The target is UPF0311 protein AMJ64_04090 from Pseudomonadota: MPELKSNYIGELRIEVTGSYLLGDAPLGRRRLDRLDRGRFKGPKVAAEIVTGGMDLLLGGSDGALRPDVRLILKLDDGETLLIQYRGVRHGPPEVMQRIAKGESVPPDAYYLRTALVFETASKQYDWMNRIVGVGVGRREPGAAVYEVFEVL

The starting binder is a 64-residue minibinder: MTEREREKQEFIARINRMIDAGDLVVNNAADALDFLQDQFGQLLSPAELKRLQARLMRAQEARR

The two are predicted to dock like this:
Amino acid sequence: MPELKSNYIGELRIEVTGSYLLGDAPLGRRRLDRLDRGRFKGPKVAAEIVTGGMDLLLGGSDGALRPDVRLILKLDDGETLLIQYRGVRHGPPEVMQRIAKGESVPPDAYYLRTALVFETASKQYDWMNRIVGVGVGRREPGAAVYEVFEVL
Amino acid sequence: MTEREREKQEFIARINRMIDAGDLVVNNAADALDFLQDQFGQLLSPAELKRLQARLMRAQEARR
């Protein structure tokens, strides 16, 4: 039976720094979140998020939210890193009701998973150009946080 | 002031800065509340979210 093998890269913390809501548009309920601040840090990476990133977030008729993100980061060697990812965020109705009542909700009570690709001219981080990442995510006030793994 | 209360005030201030800067743009009050609930509902009460919703709508209207 095959199993997915992975290595941990780091924690990607992304702050929402602005938002522009289209509302109910032809392709779904669309929100455009600015992502100008945060960090990507762990055993294999150190980078800071810089201005210019965006989430083209789409709410579907099935109740799921679908991030579609471009992030610009500055690596600790001074080079630029582009991260692009898409994913799915979905919570059961009872979990959403608990949030509406002001209750704390653990991250494993809902689903937030992403698939990531990376691009950089960095020699130190050149290995990132040839992997696919997976993010295991959680929501924090005004932020998304992912534990990011490379698929082996 | 408790640690949770301090955290709330910091985020309310951050939200108010986004509102004042014009970095939150919505079509209507329902969209405003949806965003605030999605981003801050784990920290802020329904009453706090409603107050921020009203503030956002007032600030956005005044900016016309």
């Amino acid at each position: 039976m095959p199993e997915l093998k992975s290595n941990y890269i780091g924690e990607l913390r992304i702050e929402v720094t602005g938002s522009y809501l289209l509302g109910d548009a032809p392709l779904g309920r669309r929100r455009l979140d600015r992502l100008d601040r945060g960090r990507f840090k762990g055993p294999k990476v150190a980078a800071e998020i810089v201005t210019g990133g965006m989430d083209l977030l789409l709410g579907g008729s099935d109740g799921a939210l679908r991030p579609d993100v471009r992030l610009i980061l500055k690596l600790d060697d001074g080079e630029t890193l582009l991260i692009q990812y898409r994913g799915v965020r979905h919570g059961p109705p009872e979990v959403m009701q608990r949030i509406a009542k002001g209750e704390s909700v653990p991250p494993d009570a809902y689903y937030l998973r992403t698939a990531l690709v990376f691009e950089t001219a960095s020699k130190q981080y050149d290995w990132m150009n040839r992997i696919v990442g997976v993010g295991v995510g959680r929501r924090e006030p005004g932020a998304a946080v992912y534990e990011v793994f490379e698929v082996l | 002031m408790t640690e949770r209360e301090r955290e709330k005030q910091e985020f309310i201030a951050r939200i108010n800065r986004m509102i004042d800067a014009g970095d939150l743009v919505v079509n209507n009050a329902a969209d405003a509340l949806d965003f605030l609930q999605d981003q801050f509902g784990q920290l802020l009460s329904p009453a706090e979210l409603k107050r921020l919703q009203a503030r956002l709508m007032r600030a956005q209207e005044a900016r016309r």

The site centers on target residues E15 to L22, mostly strand, whose backbone pairs with a binder loop. The binder's first helix lies against target E15, T17 and P141, while its second faces a positive patch formed by target R29, R31, R89 and R139.

The structures here are computed, so read every effect on binding as a prediction, not a measurement. Each variant is compared with the parent sequence, meaning the best design so far.

## Variant 1: L24→M

Binder L24, in the loop, rests against target G18 and S19. The predicted consequence of L24→M for complex formation is a loss. The variant has no reliable pose, but branched leucine may fit the strand better than flexible methionine. L24 stays.

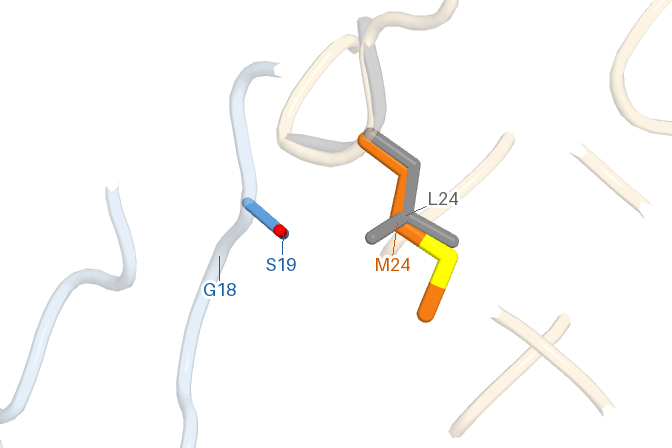
L24→M beside target G18 and S19, with the old side chain gray, the new one orange and target residues blue. Here and below, any dashes link polar atoms that lie close in one sampled model; the text counts only contacts that most of the models share.

## Variant 2: F40→W

Binder F40, in the second helix, covers target P141 and G142. F40→W leaves the modeled hold on the target about as it was. Tryptophan covers the same residues, and nearby gains and losses in hydrogen bonding and packing may cancel. The parent sequence is unchanged.

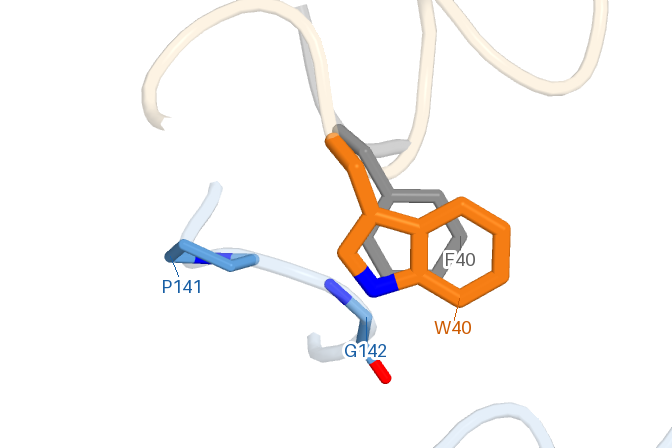
F40→W with target P141 and G142.

## Variant 3: F35→R

In the second helix, binder F35 lies against target V16, S19 and R31. Swapping in arginine is predicted to make a weaker binder, and no dependable pose emerges. Replacing an aromatic ring with a positive charge beside target R31 probably costs packing and adds repulsion. F35 is kept.

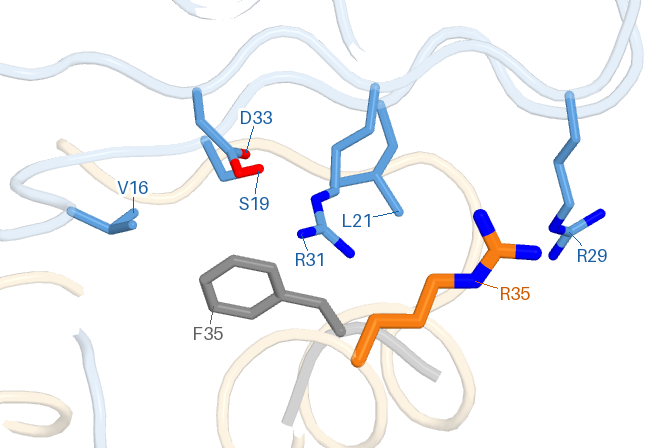
F35→R laid onto the parent's pose, near target V16, S19, L21, R29 and R31.

## Variant 4: M18→W

Binder M18, in the first helix, touches target T17. Incorporating M18→W is not expected to alter affinity appreciably. Tryptophan also reaches target V16, but binder R14 loses its hydrogen bonds to the backbone of target V16 and G142, perhaps offsetting the added packing. M18 stays.

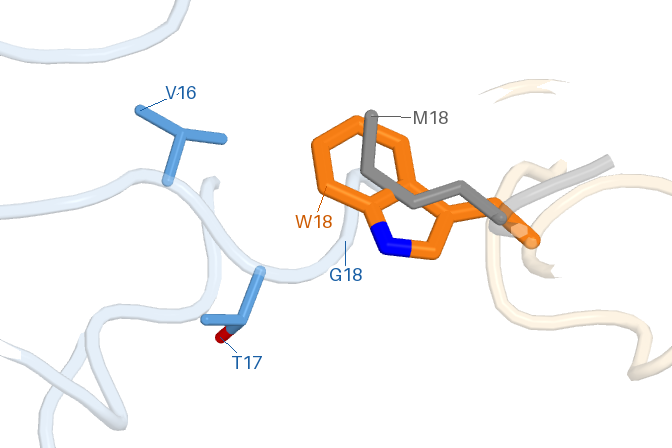
M18→W with target V16, T17 and G18.

## Variant 5: G41→Y

Binder G41, in the second helix, only grazes target I99 and G102. With G41→Y, predicted binding gets worse. The variant cannot be placed with confidence; there may simply be too little room for a ring where glycine has no side chain. Glycine is retained.

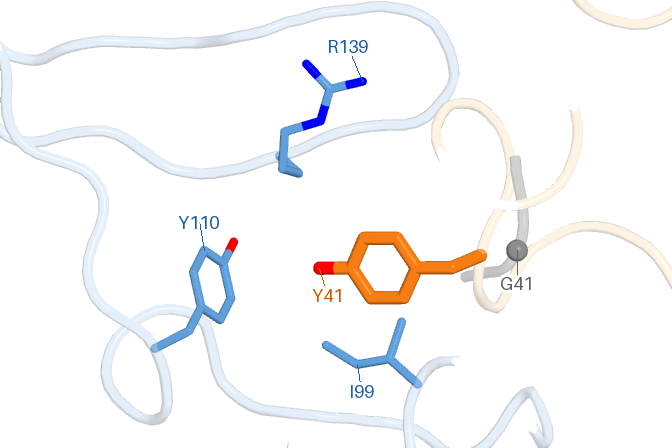
G41→Y with target I99, Y110 and R139.

## Variant 6: D38→E

Binder D38, in the second helix, forms salt bridges with target R31 and R89. For complex formation, the computed result of D38→E is a gain.

Glutamate keeps those bridges, adds another to target R139 and packs against target I99 and A100, while its backbone also hydrogen-bonds to R139. Elsewhere, binder Q37 engages target K101 and binder D23 hydrogen-bonds to target Y20, though binder D34 loses its bridge to target R29. The extra methylene probably carries the charge farther into the arginine patch while supplying some nonpolar surface. E38 enters the parent sequence.

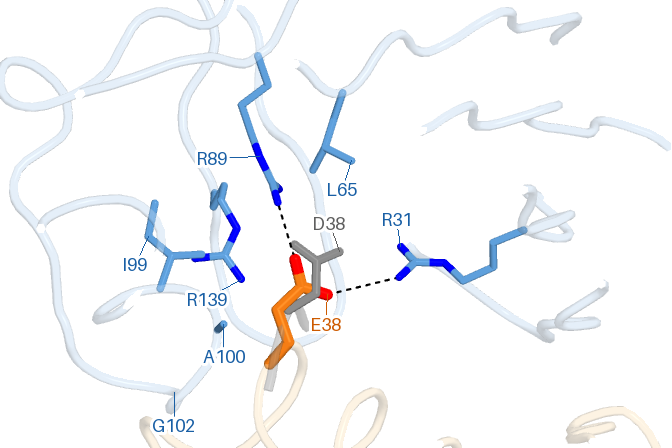
D38→E among target R31, R89, I99, A100 and R139.

## Variant 7: D31→V

Binder D31, early in the second helix, touches target L21 and pairs with target R29. D31→V leaves the predicted hold far looser, with no trustworthy pose. Valine cannot form the salt bridge and is a poor helix former, and either could contribute. D31 stays.

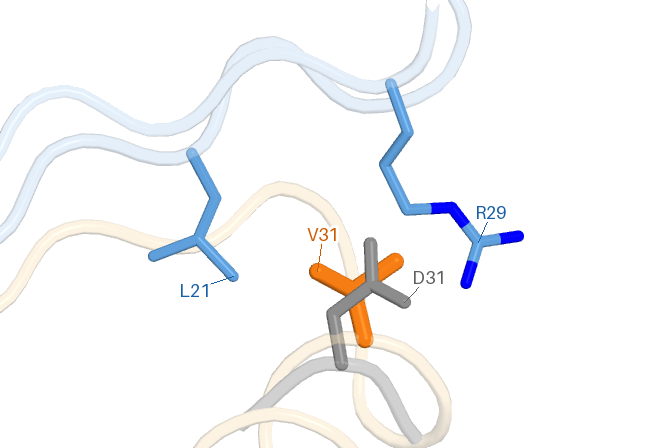
D31→V with target L21 and R29.

## Variant 8: Q42→N

Binder Q42, in the second helix, shares a backbone hydrogen bond with target G102 and leans on target S104 and P141. Swapping in asparagine gives a weaker binder in the prediction. The backbone bond survives but the packing disappears, suggesting that the shorter side chain lacks the necessary reach. Q42 is kept.

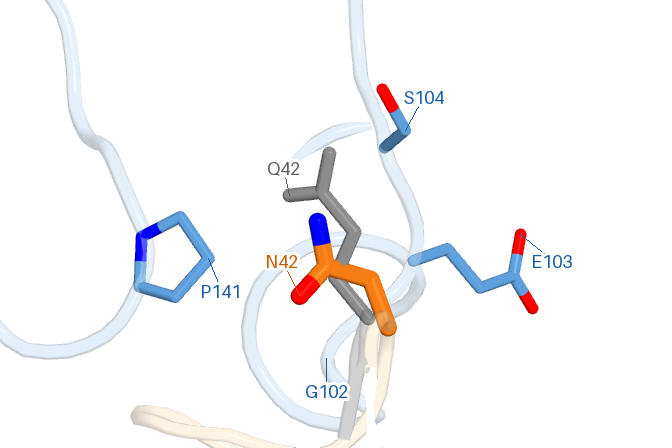
Q42→N with target G102, E103, S104 and P141.

## Variant 9: D23→L

In the loop, binder D23 pairs its backbone with target S19, hydrogen-bonds to target Y20 and forms a salt bridge with target R34. Incorporating D23→L leaves computed affinity about the same. Leucine keeps the backbone pairing and lies against R34, so packing may compensate for the lost polar contacts. The mutation is not carried forward.

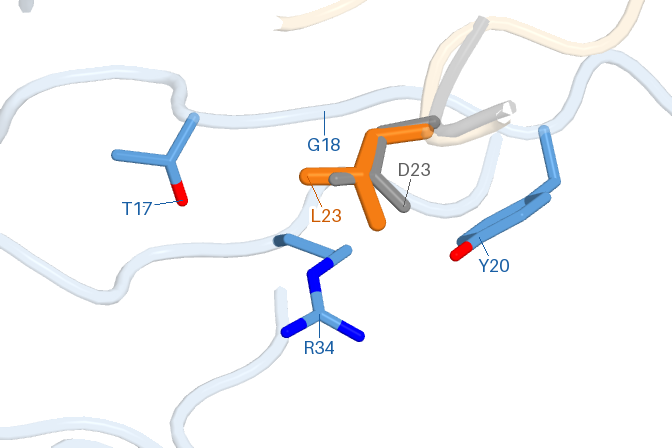
D23→L with target T17, G18, Y20 and R34.

## Variant 10: Q37→R and F40→Y

In the second helix, binder Q37 touches target K101 and hydrogen-bonds to its backbone, while binder F40 covers target P141 and G142. With Q37→R and F40→Y together, predicted binding gets better.

Arginine still touches target K101 but lacks the hydrogen bond, and tyrosine covers the same residues as phenylalanine. These contacts do not explain the gain, and neither mutation can be credited alone. Both join the parent sequence.

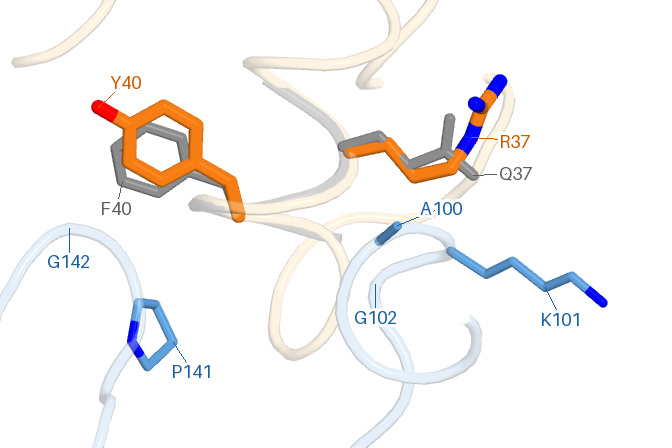
Q37→R and F40→Y with target A100, K101, G102, P141 and G142.

## Variant 11: V25→D

Binder V25, in the loop, pairs its backbone with target S19 and L21 and packs against target Y20. The predicted consequence of V25→D is a large loss in complex formation, and the pose becomes uncertain. Valine favors an extended backbone and suits an aromatic neighbor, so aspartate plausibly undermines both pairing and packing. V25 stays.

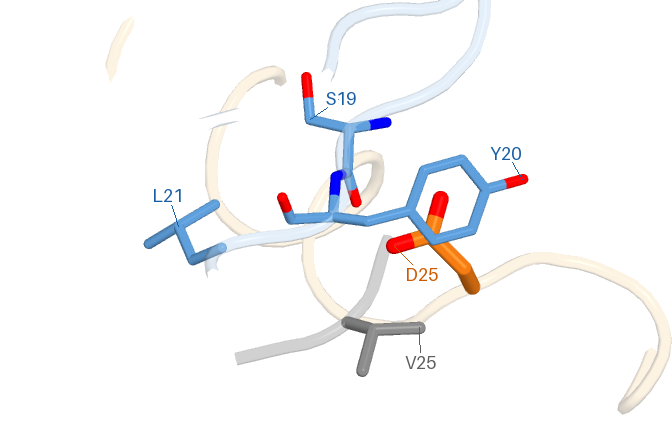
V25→D laid onto the parent's pose, beside target S19, Y20 and L21.

## Variant 12: L43→F

Binder L43, in the second helix, contacts target P141. L43→F leaves the modeled hold essentially unchanged. Phenylalanine meets the same proline while binder Y40 loses touch with it, so the ring may merely redistribute the packing. L43 is retained.

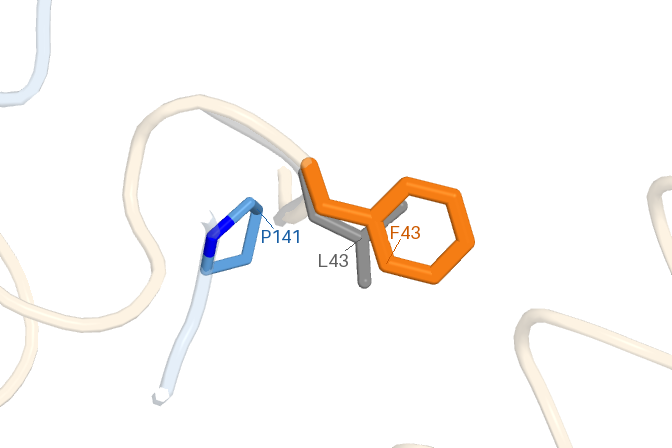
L43→F with target P141.

## Variant 13: R14→P and M18→R

In the parent's first helix, binder R14 sits near the like charge of the target's R37, and binder M18 touches target T17. Swapping in R14→P and M18→R is expected to weaken the binder.

Binder R18 still touches T17, but P14 makes no lasting contact, and binder Q39 and Y40 lose contacts in the target's P141–G142 loop. Proline may distort the helix, although the two mutations' effects cannot be separated. Neither is kept.

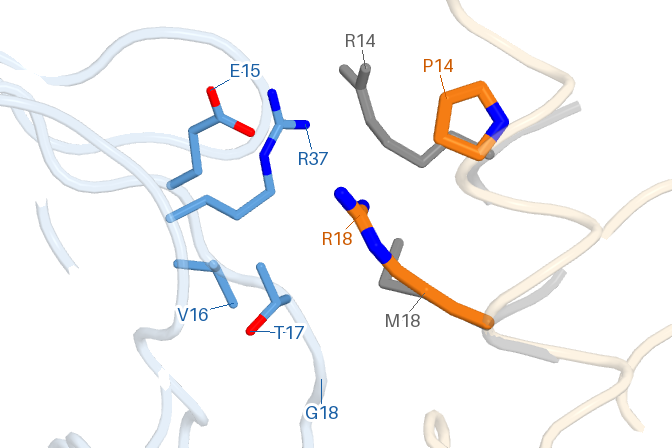
R14→P and M18→R with target E15, V16, T17, G18 and R37.

## Variant 14: M18→Y

Binder M18, still resting on target T17, now changes alone. Incorporating M18→Y reduces predicted affinity. Tyrosine keeps that contact, but binder E38 loses its bridge to target R31, and binder Y40 parts from target P141. Bulk alone is an unlikely cause, since tryptophan is tolerated in an earlier parent; a subtle shift across the interface may be responsible. M18 stays.

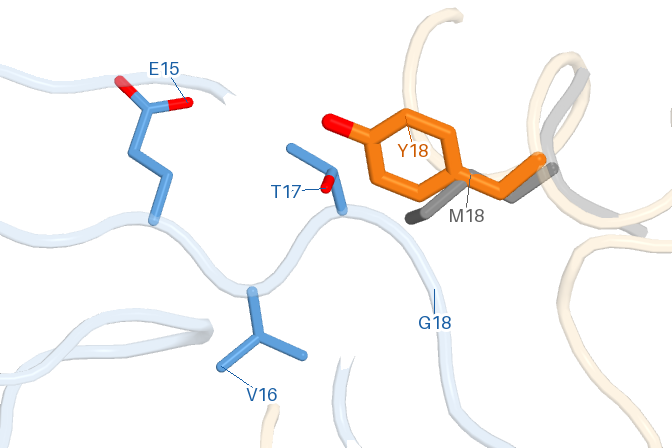
M18→Y with target E15, V16, T17 and G18.

## Variant 15: N27→W

Binder N27, in the loop, hydrogen-bonds to the backbone of target L22. With N27→W, modeled binding gets worse. Tryptophan only brushes L22, apparently giving up a well-placed polar contact without useful packing in return. N27 is kept.

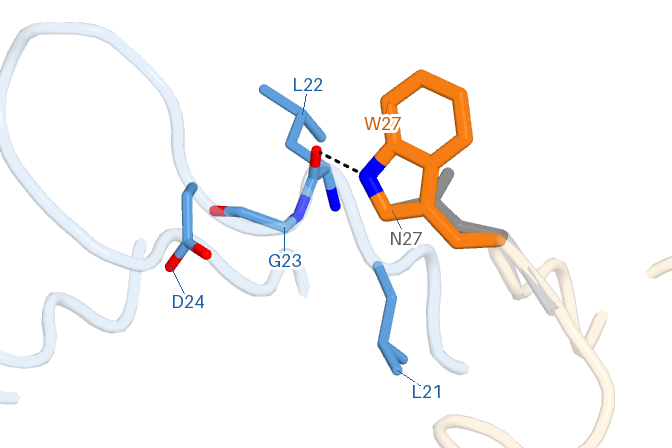
N27→W with target L21, L22, G23 and D24.

## Variant 16: E38→L

In the current parent, binder E38 bridges to target R31 and R89, packs against target I99 and A100, and hydrogen-bonds through its backbone to target R139. The computed effect of E38→L on complex formation is a large loss. Leucine retains the I99 contact and the backbone bond but forms no salt bridges, which suggests that charge is central to this position's value. E38 stays.

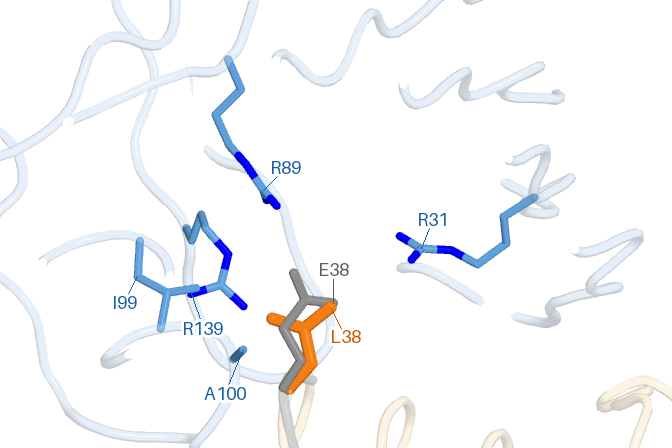
E38→L with target R31, R89, I99, A100 and R139.

## Variant 17: F11→M

Binder F11, in the first helix, lies against target P141. F11→M leaves the predicted hold tighter.

Methionine touches the same proline. Binder R14 regains a hydrogen bond to the backbone of target G142, binder E38 trades its bridge to target R31 for one to R139, and binder L24 loses contact with target G18. A flexible side chain may let the helices settle more favorably, though the evidence is indirect. M11 joins the parent sequence.

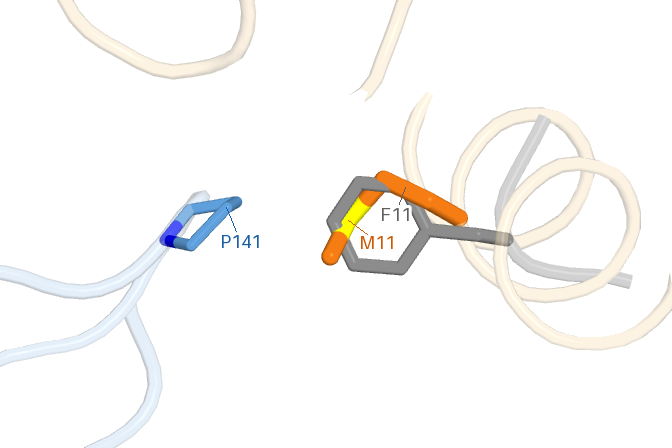
F11→M with target P141.

## Variant 18: V26→T and E38→S

Binder V26, in the loop, rests on target L21. Binder E38 now bridges to target R89 and R139 and packs against target I99 and A100. Swapping in V26→T and E38→S yields a weaker predicted binder.

Threonine scarcely reaches L21, and serine only skims I99 and A100, with the salt bridges gone. The lost charge fits the other results at position 38, but either mutation could contribute. Neither is carried forward.

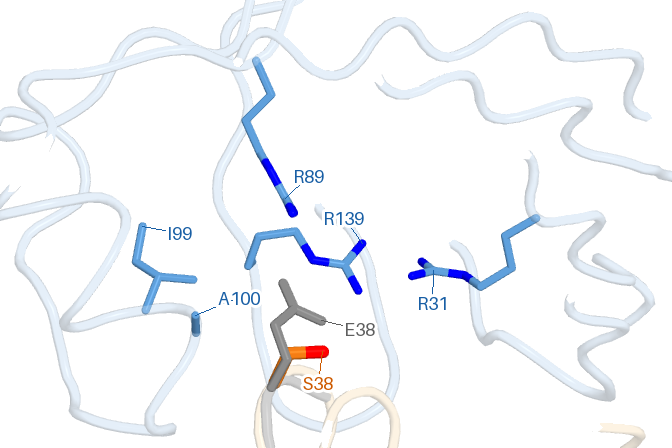
E38→S with target R31, R89, I99, A100 and R139.

## The resulting design

The best design carries F11→M, Q37→R, D38→E and F40→Y, and is predicted to bind far better than the start, with a confidently modeled interface.

Its sequence is: MTEREREKQEMIARINRMIDAGDLVVNNAADALDFLREQYGQLLSPAELKRLQARLMRAQEARR

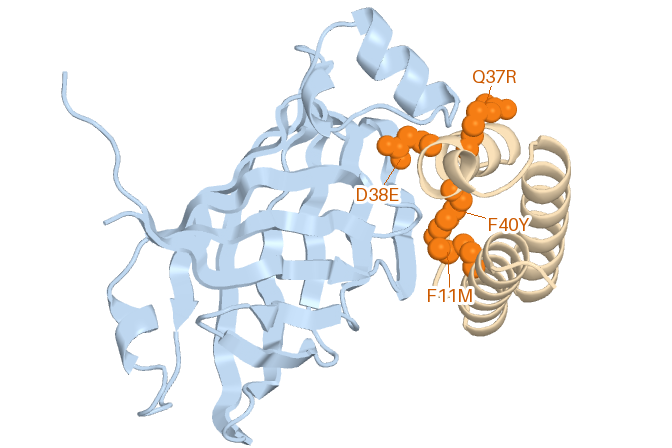
The whole final complex, with the target pale blue, the binder pale orange and side chains that differ from the start as orange spheres.

## What this target wants

The predictions favor acidic side chains facing the target's arginine patch: aspartate at binder position 31 for target R29, and glutamate at 38, long enough to reach target R89 and R139 while packing against I99 and A100. Between them, binder position 35 does better with phenylalanine than with a positive charge.

Along the target strand, they favor a binder loop that preserves backbone pairing, with branched nonpolar L24 and V25 and the hydrogen-bonding amide of N27. Binder position 23 can do without its charge.

Around target P141, the modeled preference is for binder M11, an aromatic ring at 40 and a hydrophobic residue at 43. Binder R37 and Y40 are supported only as a pair. Larger side chains at 18, 40 and 43 bring no predicted gain on their own.

Above all, the predictions argue against replacing the binder's acids at 31 or 38 with nonpolar residues, or putting an acid at 25. They also disfavor bulky rings at 27 and 41, tyrosine at 18 and a shorter amide at 42.